Interviewer: The target is an acyltransferase from Gammaproteobacteria: MTDNSNQADTNQIIAFDGKHEAAAAALALVETAHREICFLGSEMDMVLLDHPSVIDCLKQLCINSRRTQIRILVDETQSSIINSHRLLPLIAKLTSSISVNILSEKQQRPKNIVMLVDHSGYLRCLNNQRYQGQANLHDPLTVRELKQQFEECWNHSTADVATRRLNL

The starting minibinder is: MKYRRLYRLLRRFRRLLLEKNLKTYAKYLSVAIDIFFGDSENKGKLFEIFRRMIKFMKSNDDEKNKKFLDEIEREIDKLE

This is the structural model for those sequences.
């Protein structure tokens, strides 16, 4: 049986500062996904979610399994439509796999941008356009805590009509 | 090409990380390499990723790799 002692030494936190480093961290995180991605932010993020390699990963994840669930929880989506976010065509094609909801008006605006992958990895930074934060691909305890908070917000949210209809 | 030596050094660095069973950092380095050498507009914004990983490795008292880590850092200094 292989020795797992090196797992205790591998608190491998990915620190990032600035949008280019954050985009690299987001891609590294998304590439580990097998089934589930959760995103919480003010909008469909043009740094973390619009990178072509991230879009390719999301598309492939959905194609590989019909049980894939990508949940995007945001304050609003109008800016994403204006900017022609690359995720929009994917949402239109993969409605059973990708869901976009709008935070309830009664909830506080999100303090952090959060991305969660499966039960294993996260990315988190303050929601202040600095993109200074951290990711960890293997921190299931932190993911469980963040996921519980995500689920609470998700359960009070409503489906986003604009992205679901895609009035072209 | 201007970045060819850096590319070779970073690939060796990824191999070192894998040898040390630092799979998360090896994954992040792989992604950073792919973006750096695929996106010509923003190369300067990614050098700090490499520097932080070098600092991490030096902090773990890995003296046998010090020369190699210094070599990568010097190459970054020349290019930045």
């Amino acid at each position: 049986m292989t020795d797992n002692s090196n797992q205790a030494d591998t608190n491998q936190i990915i620190a990032f500062d600035g949008k280019h480093e954050a985009a690299a961290a987001a891609l590294a995180l998304v590439e580990t996904a097998h089934r589930e991605i959760c995103f919480l932010g003010s909008e469909m993020d043009m740094v973390l979610l619009d990178h072509p390699s991230v879009i390719d990963c999301l598309k492939q994840l959905c194609i590989n399994s019909r049980r894939t669930q990508i949940r995007i929880l945001v304050d609003e989506t109008q800016s994403s439509i204006i900017n022609s976010h690359r995720l929009l065509p994917l949402i239109a094609k993969l409605t059973s796999s990708i869901s976009v909801n709008i935070l309830s008006e009664k909830q506080q605006r999100p303090k952090n941008i959060v991305m969660l992958v499966d039960h294993s990895g996260y990315l988190r930074c303050l929601n202040n356009q600095r993109y200074q934060g951290q990711a960890n691909l293997h921190d299931p305890l932190t993911v469980r805590e963040l996921k519980q908070q995500f689920e609470e917000c998700w359960n009070h949210s409503t489906a986003d009509v604009a992205t679901r209809r895609l009035n072209l | 090409m201007k970045y060819r030596r850096l590319y070779r050094l970073l690939r060796r660095f990824r191999r070192l990380l894998l040898e040390k069973n630092l799979k998360t950092y090896a994954k992040y380095l792989s992604v950073a390499i792919d973006i750096f050498f695929g996106d010509s507009e923003n190369k300067g914004k990614l050098f700090e990723i490499f520097r932080r990983m070098i600092k991490f490795m030096k902090s773990n008292d890995d003296e046998k790799n010090k020369k190699f880590l210094d070599e990568i850092e010097r190459e970054i200094d020349k290019l930045e």

Designer: All structures and effects on binding here are predictions, not measurements, and may be mistaken.

Interviewer: The first step is L46F, in the binder's third helix, where leucine rests against target His20. What happens?

Designer: It ranks far worse, so the starting design stays. Phenylalanine still meets that histidine, and binder Lys23 gains contact with target Asp9. These contacts don't explain the drop.

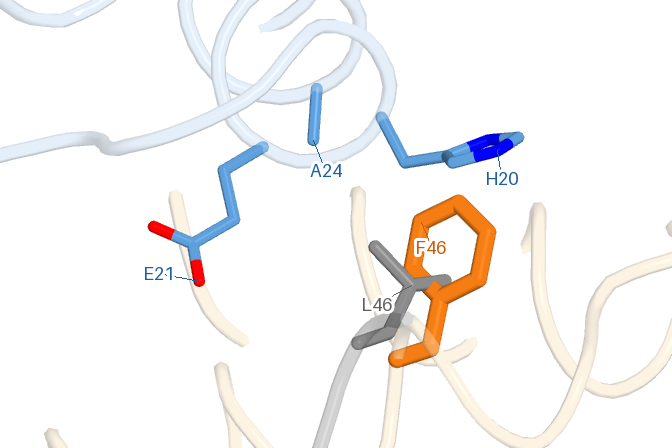
L46F beside target His20, Glu21 and Ala24, with the old side chain gray, the new one orange and target residues blue. Each close-up shows one of several predicted models, with close polar atoms joined by dashes; the description keeps to bonds found in a majority of the models.

Interviewer: What about E48K? That glutamate, also in helix 3, only grazes target Glu21.

Designer: It scores far below the start and is dropped. No reliable bound arrangement emerges, so I can't say why lysine fails near an opposite charge.

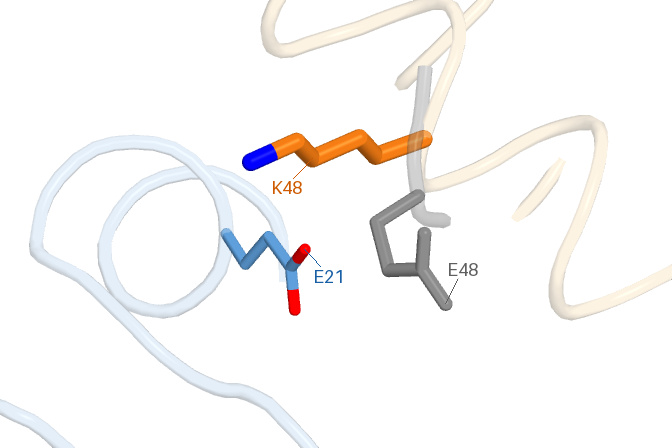
E48K with target Glu21.

Interviewer: Next come T24N and F47L. Binder Thr24, in helix 2, touches target Gln12, Ile14 and Leu137, with a backbone hydrogen bond to that glutamine. Binder Phe47, in helix 3, has no consistent target contact.

Designer: The modelled interface improves, and both mutations carry forward. Asparagine gives up target Ile14 but keeps the other contacts and hydrogen bonds to the backbone of target Asp9. Its amide may suit this loop, though binder Leu47, still without a steady partner, could contribute indirectly.

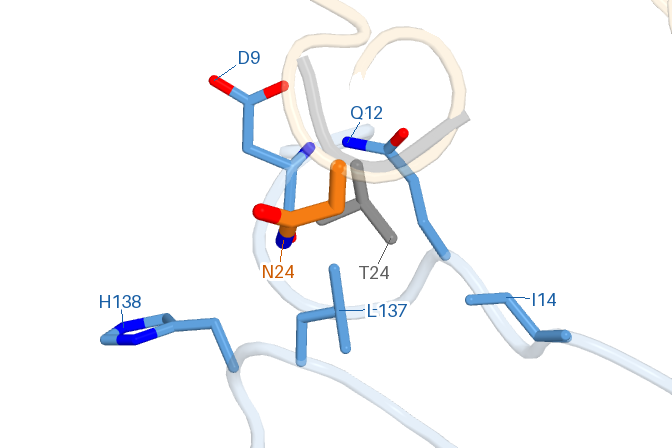
T24N among target Asp9, Gln12, Ile14, Leu137 and His138.

Interviewer: Suppose N24T reverts that loop-binding asparagine, while V31I enlarges a helix 2 valine nestled against target Ala24, Leu27 and Ala28?

Designer: That is a far poorer predicted binder, with no dependable pose. Threonine allowed a pose in the starting design, so I suspect isoleucine crowds the target helix, but it isn't tested alone.

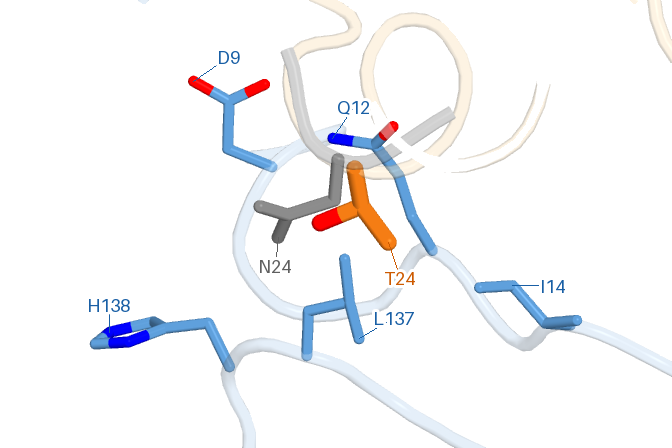
N24T laid onto the earlier design's pose, with target Asp9, Gln12, Ile14, Leu137 and His138.

Interviewer: And N24E with R52K? The same asparagine changes, along with a helix 3 arginine that forms a salt bridge to target Glu21.

Designer: The pair ranks far worse and cannot be placed with confidence. Glutamate might be repelled by target Asp9, and the shorter lysine might bridge less well; either could be responsible.

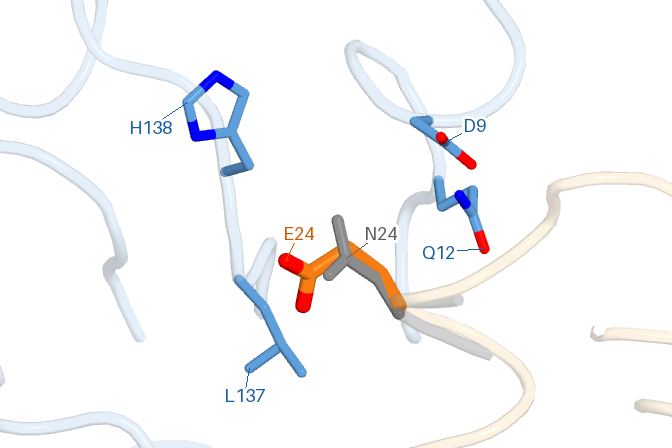
N24E overlaid on the earlier pose, with target Asp9, Gln12, Leu137 and His138.

Interviewer: How do I35L and I49A fare? Binder Ile35, in helix 2, touches target Ala24, and binder Ile49, in helix 3, leans on target Glu21.

Designer: They are predicted to improve binding, giving the best design so far. Leucine reaches target Leu27 as well as Ala24. Alanine still meets target Glu21, now joined by binder Leu46, while binder Asn42 loses its packing against target His20. Broader hydrophobic contact or less bulk beside the glutamate could each help.

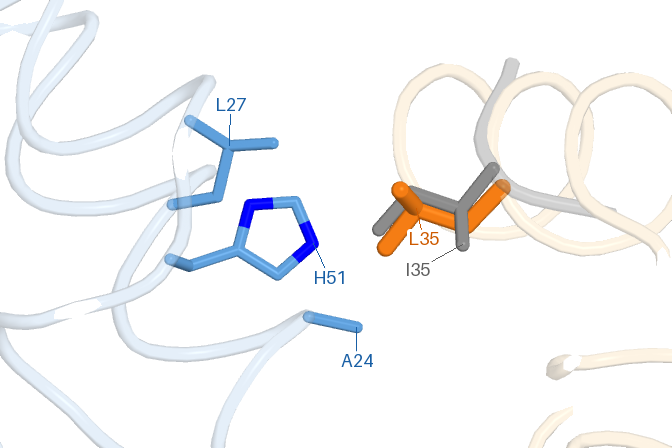
I35L with target Ala24, Leu27 and His51.

Interviewer: L22K replaces a binder loop leucine lying against target Gln12. What follows?

Designer: The ranking is essentially unchanged, and leucine stays. Lysine touches the same glutamine, perhaps because its hydrocarbon stem can stand in for leucine.

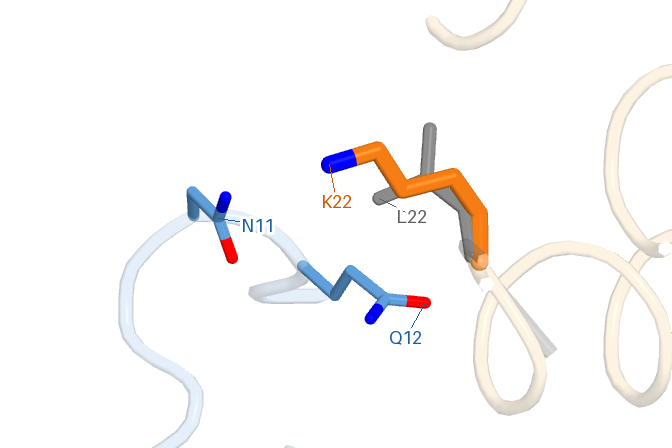
L22K near target Asn11 and Gln12.

Interviewer: E48S returns to the binder glutamate that brushes target Glu21. How does serine do?

Designer: It scores above the best design so far and is kept. Serine hydrogen bonds to target Glu21, plausibly replacing charge repulsion with a small, well-placed donor. Given lysine's result, removing the negative charge seems insufficient in itself. Binder Asn42 also gains hydrogen bonds to target His20 and His51, and binder Leu46 reaches target Ala24.

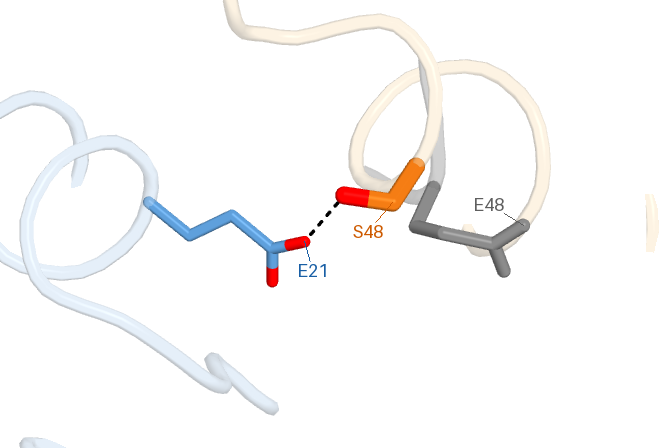
E48S with target Glu21.

Interviewer: Now take K27R and K45E. Binder Lys27, in helix 2, touches target Leu137 and forms a salt bridge with target Glu31. Binder Lys45, in a loop, lies against target His20.

Designer: The modelled interface deteriorates. Arginine keeps the bridge and adds target Ala28 and Thr32, and glutamate still touches the histidine. However, binder Leu35 loses target Leu27, and binder Asn42 loses its bond to target His20, which may outweigh the gains.

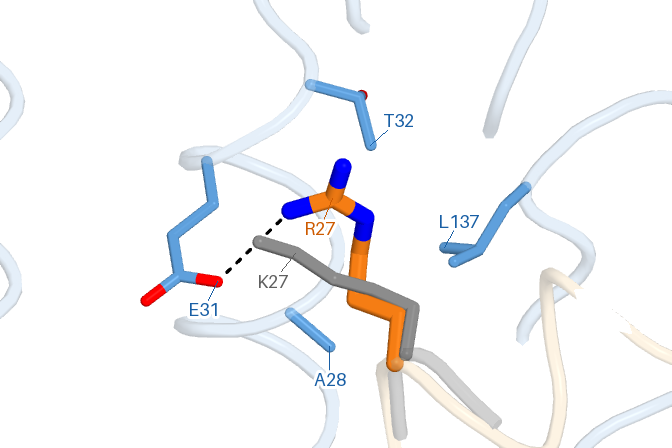
K27R with target Ala28, Glu31, Thr32 and Leu137.

Interviewer: What does K45E do alone, at that contact with target His20?

Designer: It also ranks worse. Glutamate hydrogen bonds to the backbone of target Lys19 and His20, but contacts elsewhere disappear, including binder Asn42 with target His51. The new bonds may come at the cost of the wider fit.

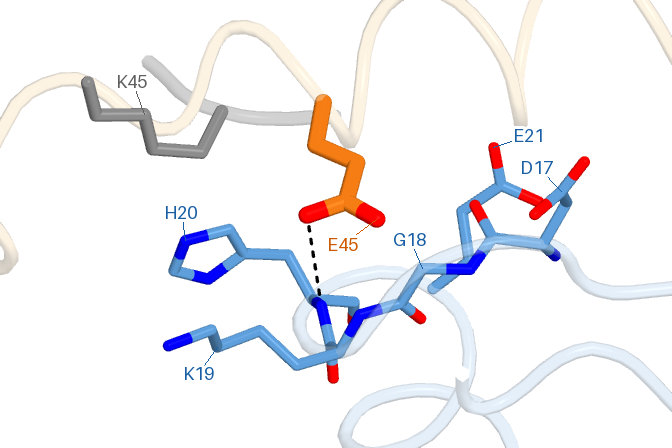
K45E with the old binder laid onto the new pose, showing target Asp17 through Glu21.

Interviewer: And K27R with A49V, changing the lysine paired with target Glu31 and the alanine against target Glu21?

Designer: Together they are predicted to impair binding. Arginine makes the same contacts as before, and valine still touches target Glu21, but binder Leu46 loses target Ala24. Valine's bulk might displace helix 3, although arginine could share the blame.

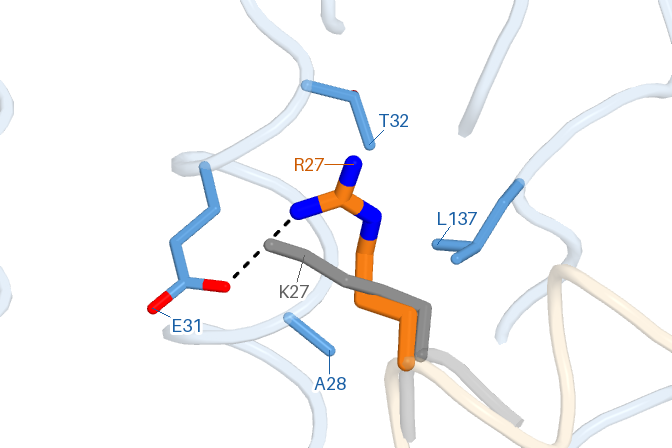
K27R beside target Ala28, Glu31, Thr32 and Leu137.

Interviewer: K23Y and V31S both fall in helix 2. The lysine hardly reaches target Gln12, while the valine sits on target Ala24, Leu27 and Ala28. What is the result?

Designer: This step scores far below the best design so far. Tyrosine makes a backbone hydrogen bond to target Gln12; serine keeps valine's neighbours and bonds to the backbone of target Ala28. Burying a hydroxyl in a hydrophobic patch may cost more than that bond returns, but tyrosine's effect can't be separated.

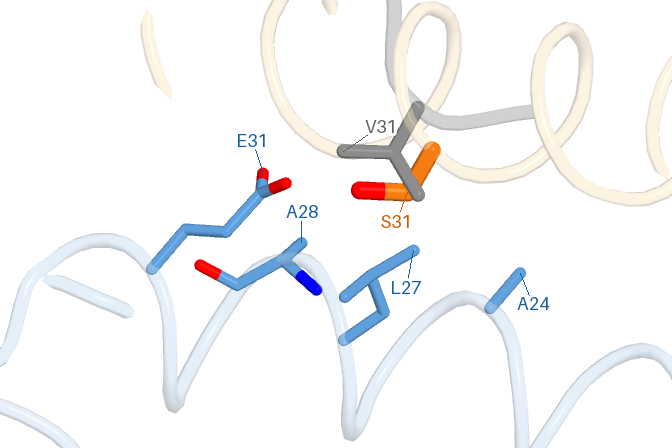
V31S with target Ala24, Leu27, Ala28 and Glu31.

Interviewer: What of A32I, at a helix 2 alanine with no lasting target contact?

Designer: It makes a poorer predicted binder. Isoleucine only skims target Ala24, while binder Leu46 loses that residue. The larger side chain may disturb neighbouring packing.

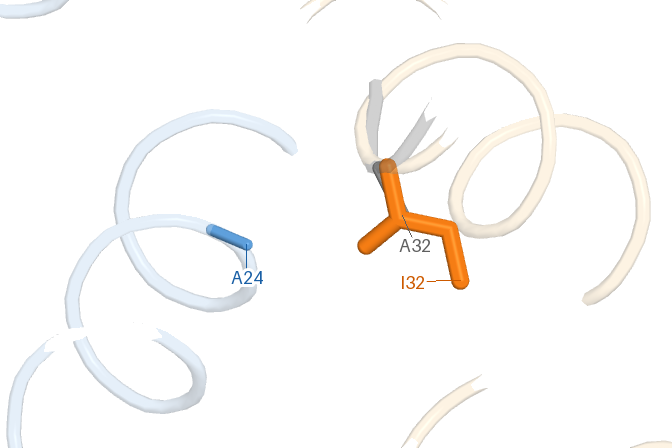
A32I near target Ala24.

Interviewer: Then L18K and V31A? Binder Leu18, in helix 1, has no regular target partner, and the valine covers that hydrophobic patch around target Leu27.

Designer: They rank worse. Lysine finds no partner either, and alanine still touches the patch. But binder Lys27 loses its salt bridge to target Glu31, and binder Asp34 approaches that like charge. Perhaps alanine lets the helix shift, or lysine unsettles the binder's fold.

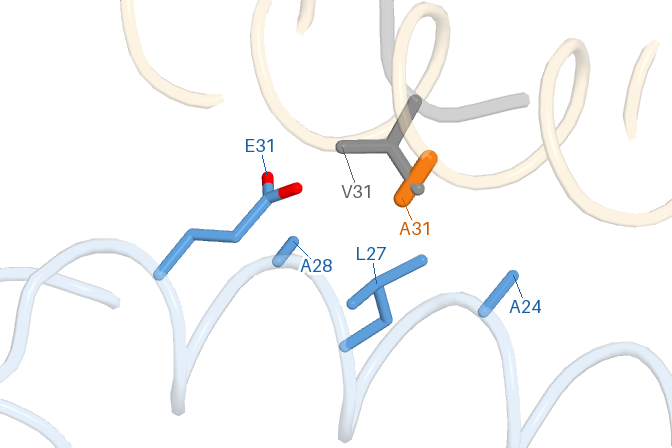
V31A with target Ala24, Leu27, Ala28 and Glu31.

Interviewer: How about K20R with K45E? Binder Lys20, in helix 1, lacks steady target contact, while binder Lys45 meets target His20.

Designer: Predicted binding is impaired. Arginine gains no stable contact and glutamate keeps the histidine, but binder Leu46 loses target Glu21 and Ala24. K45E is the likelier cause, since it also ranks worse alone.

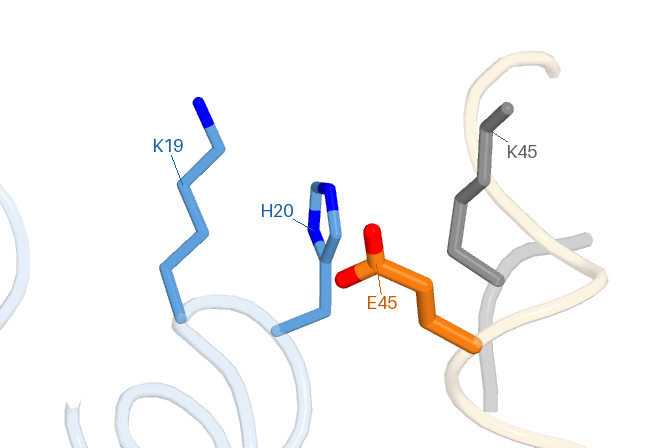
K45E beside target Lys19 and His20.

Interviewer: Consider N21L and A49N. The loop asparagine lightly brushes target Ala8, Asp9 and Gln12, and the alanine adjoins target Glu21.

Designer: The design ranks far worse. With no trustworthy pose, contacts can't tell us whether the greasier loop or the larger polar residue in helix 3 is responsible.

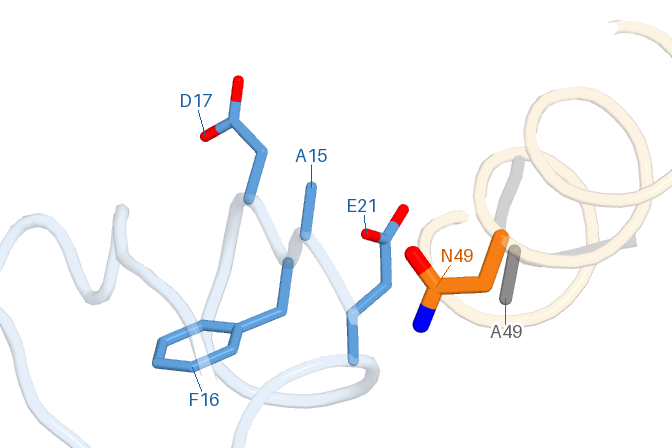
A49N laid onto the earlier pose, with target Ala15, Phe16, Asp17 and Glu21.

Interviewer: And K27R with L46Y? The lysine bridges to target Glu31, and the leucine contacts target His20, Glu21 and Ala24.

Designer: This is a poorer predicted binder. Arginine retains the bridge, but tyrosine touches only target His20, and binder Asn42 loses its bonds to the target histidines. An aromatic ring may fit badly here, consistent with L46F, though arginine may contribute.

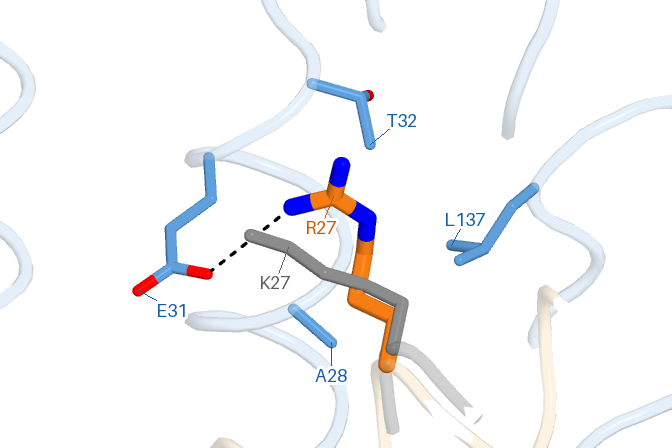
K27R among target Ala28, Glu31, Thr32 and Leu137.

Interviewer: Which design is best overall?

Designer: The one carrying T24N, I35L, F47L, E48S and I49A, which ranks far better than the start and has a confidently predicted interface: MKYRRLYRLLRRFRRLLLEKNLKNYAKYLSVAIDLFFGDSENKGKLLSAFRRMIKFMKSNDDEKNKKFLDEIEREIDKLE

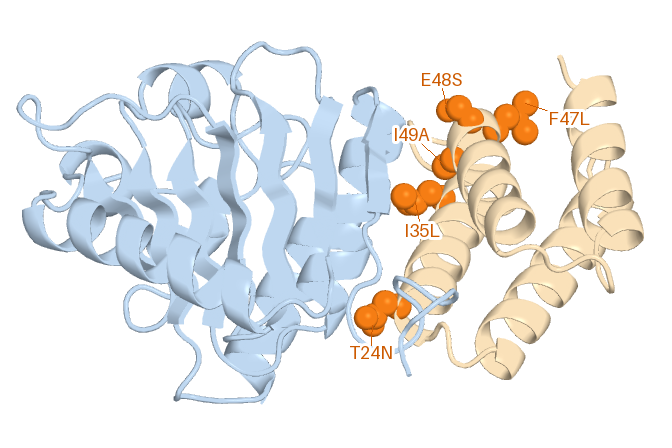
The final complex, with the target pale blue, the binder pale orange and side chains that differ from the start as orange spheres.

Interviewer: So what does this target want from a binder?

Designer: The predictions favor moderately sized hydrophobic residues, binder Val31 and Leu35, on the patch formed by target Ala24, Leu27 and Ala28. Binder Asn24 and Tyr25 hold the loop around target Gln12, and binder Tyr28 covers target Ile14, Ala24 and Ala25, although neither tyrosine is varied.

Around these, they favor polar partners: binder Lys27 for target Glu31, binder Asn42 for target His20 and His51, and binder Ser48 and Arg52 for target Glu21, with binder Leu46 and a small Ala49 packed alongside.

In the binder, they disfavor an aromatic at 46, lysine at 48, glutamate at 45 and isoleucine at 32. Replacing Val31, enlarging Ala49 or putting arginine at 27 also accompanies worse rankings, though each is seen only in combination. A new hydrogen bond is no guarantee of better predicted binding when contacts elsewhere are lost.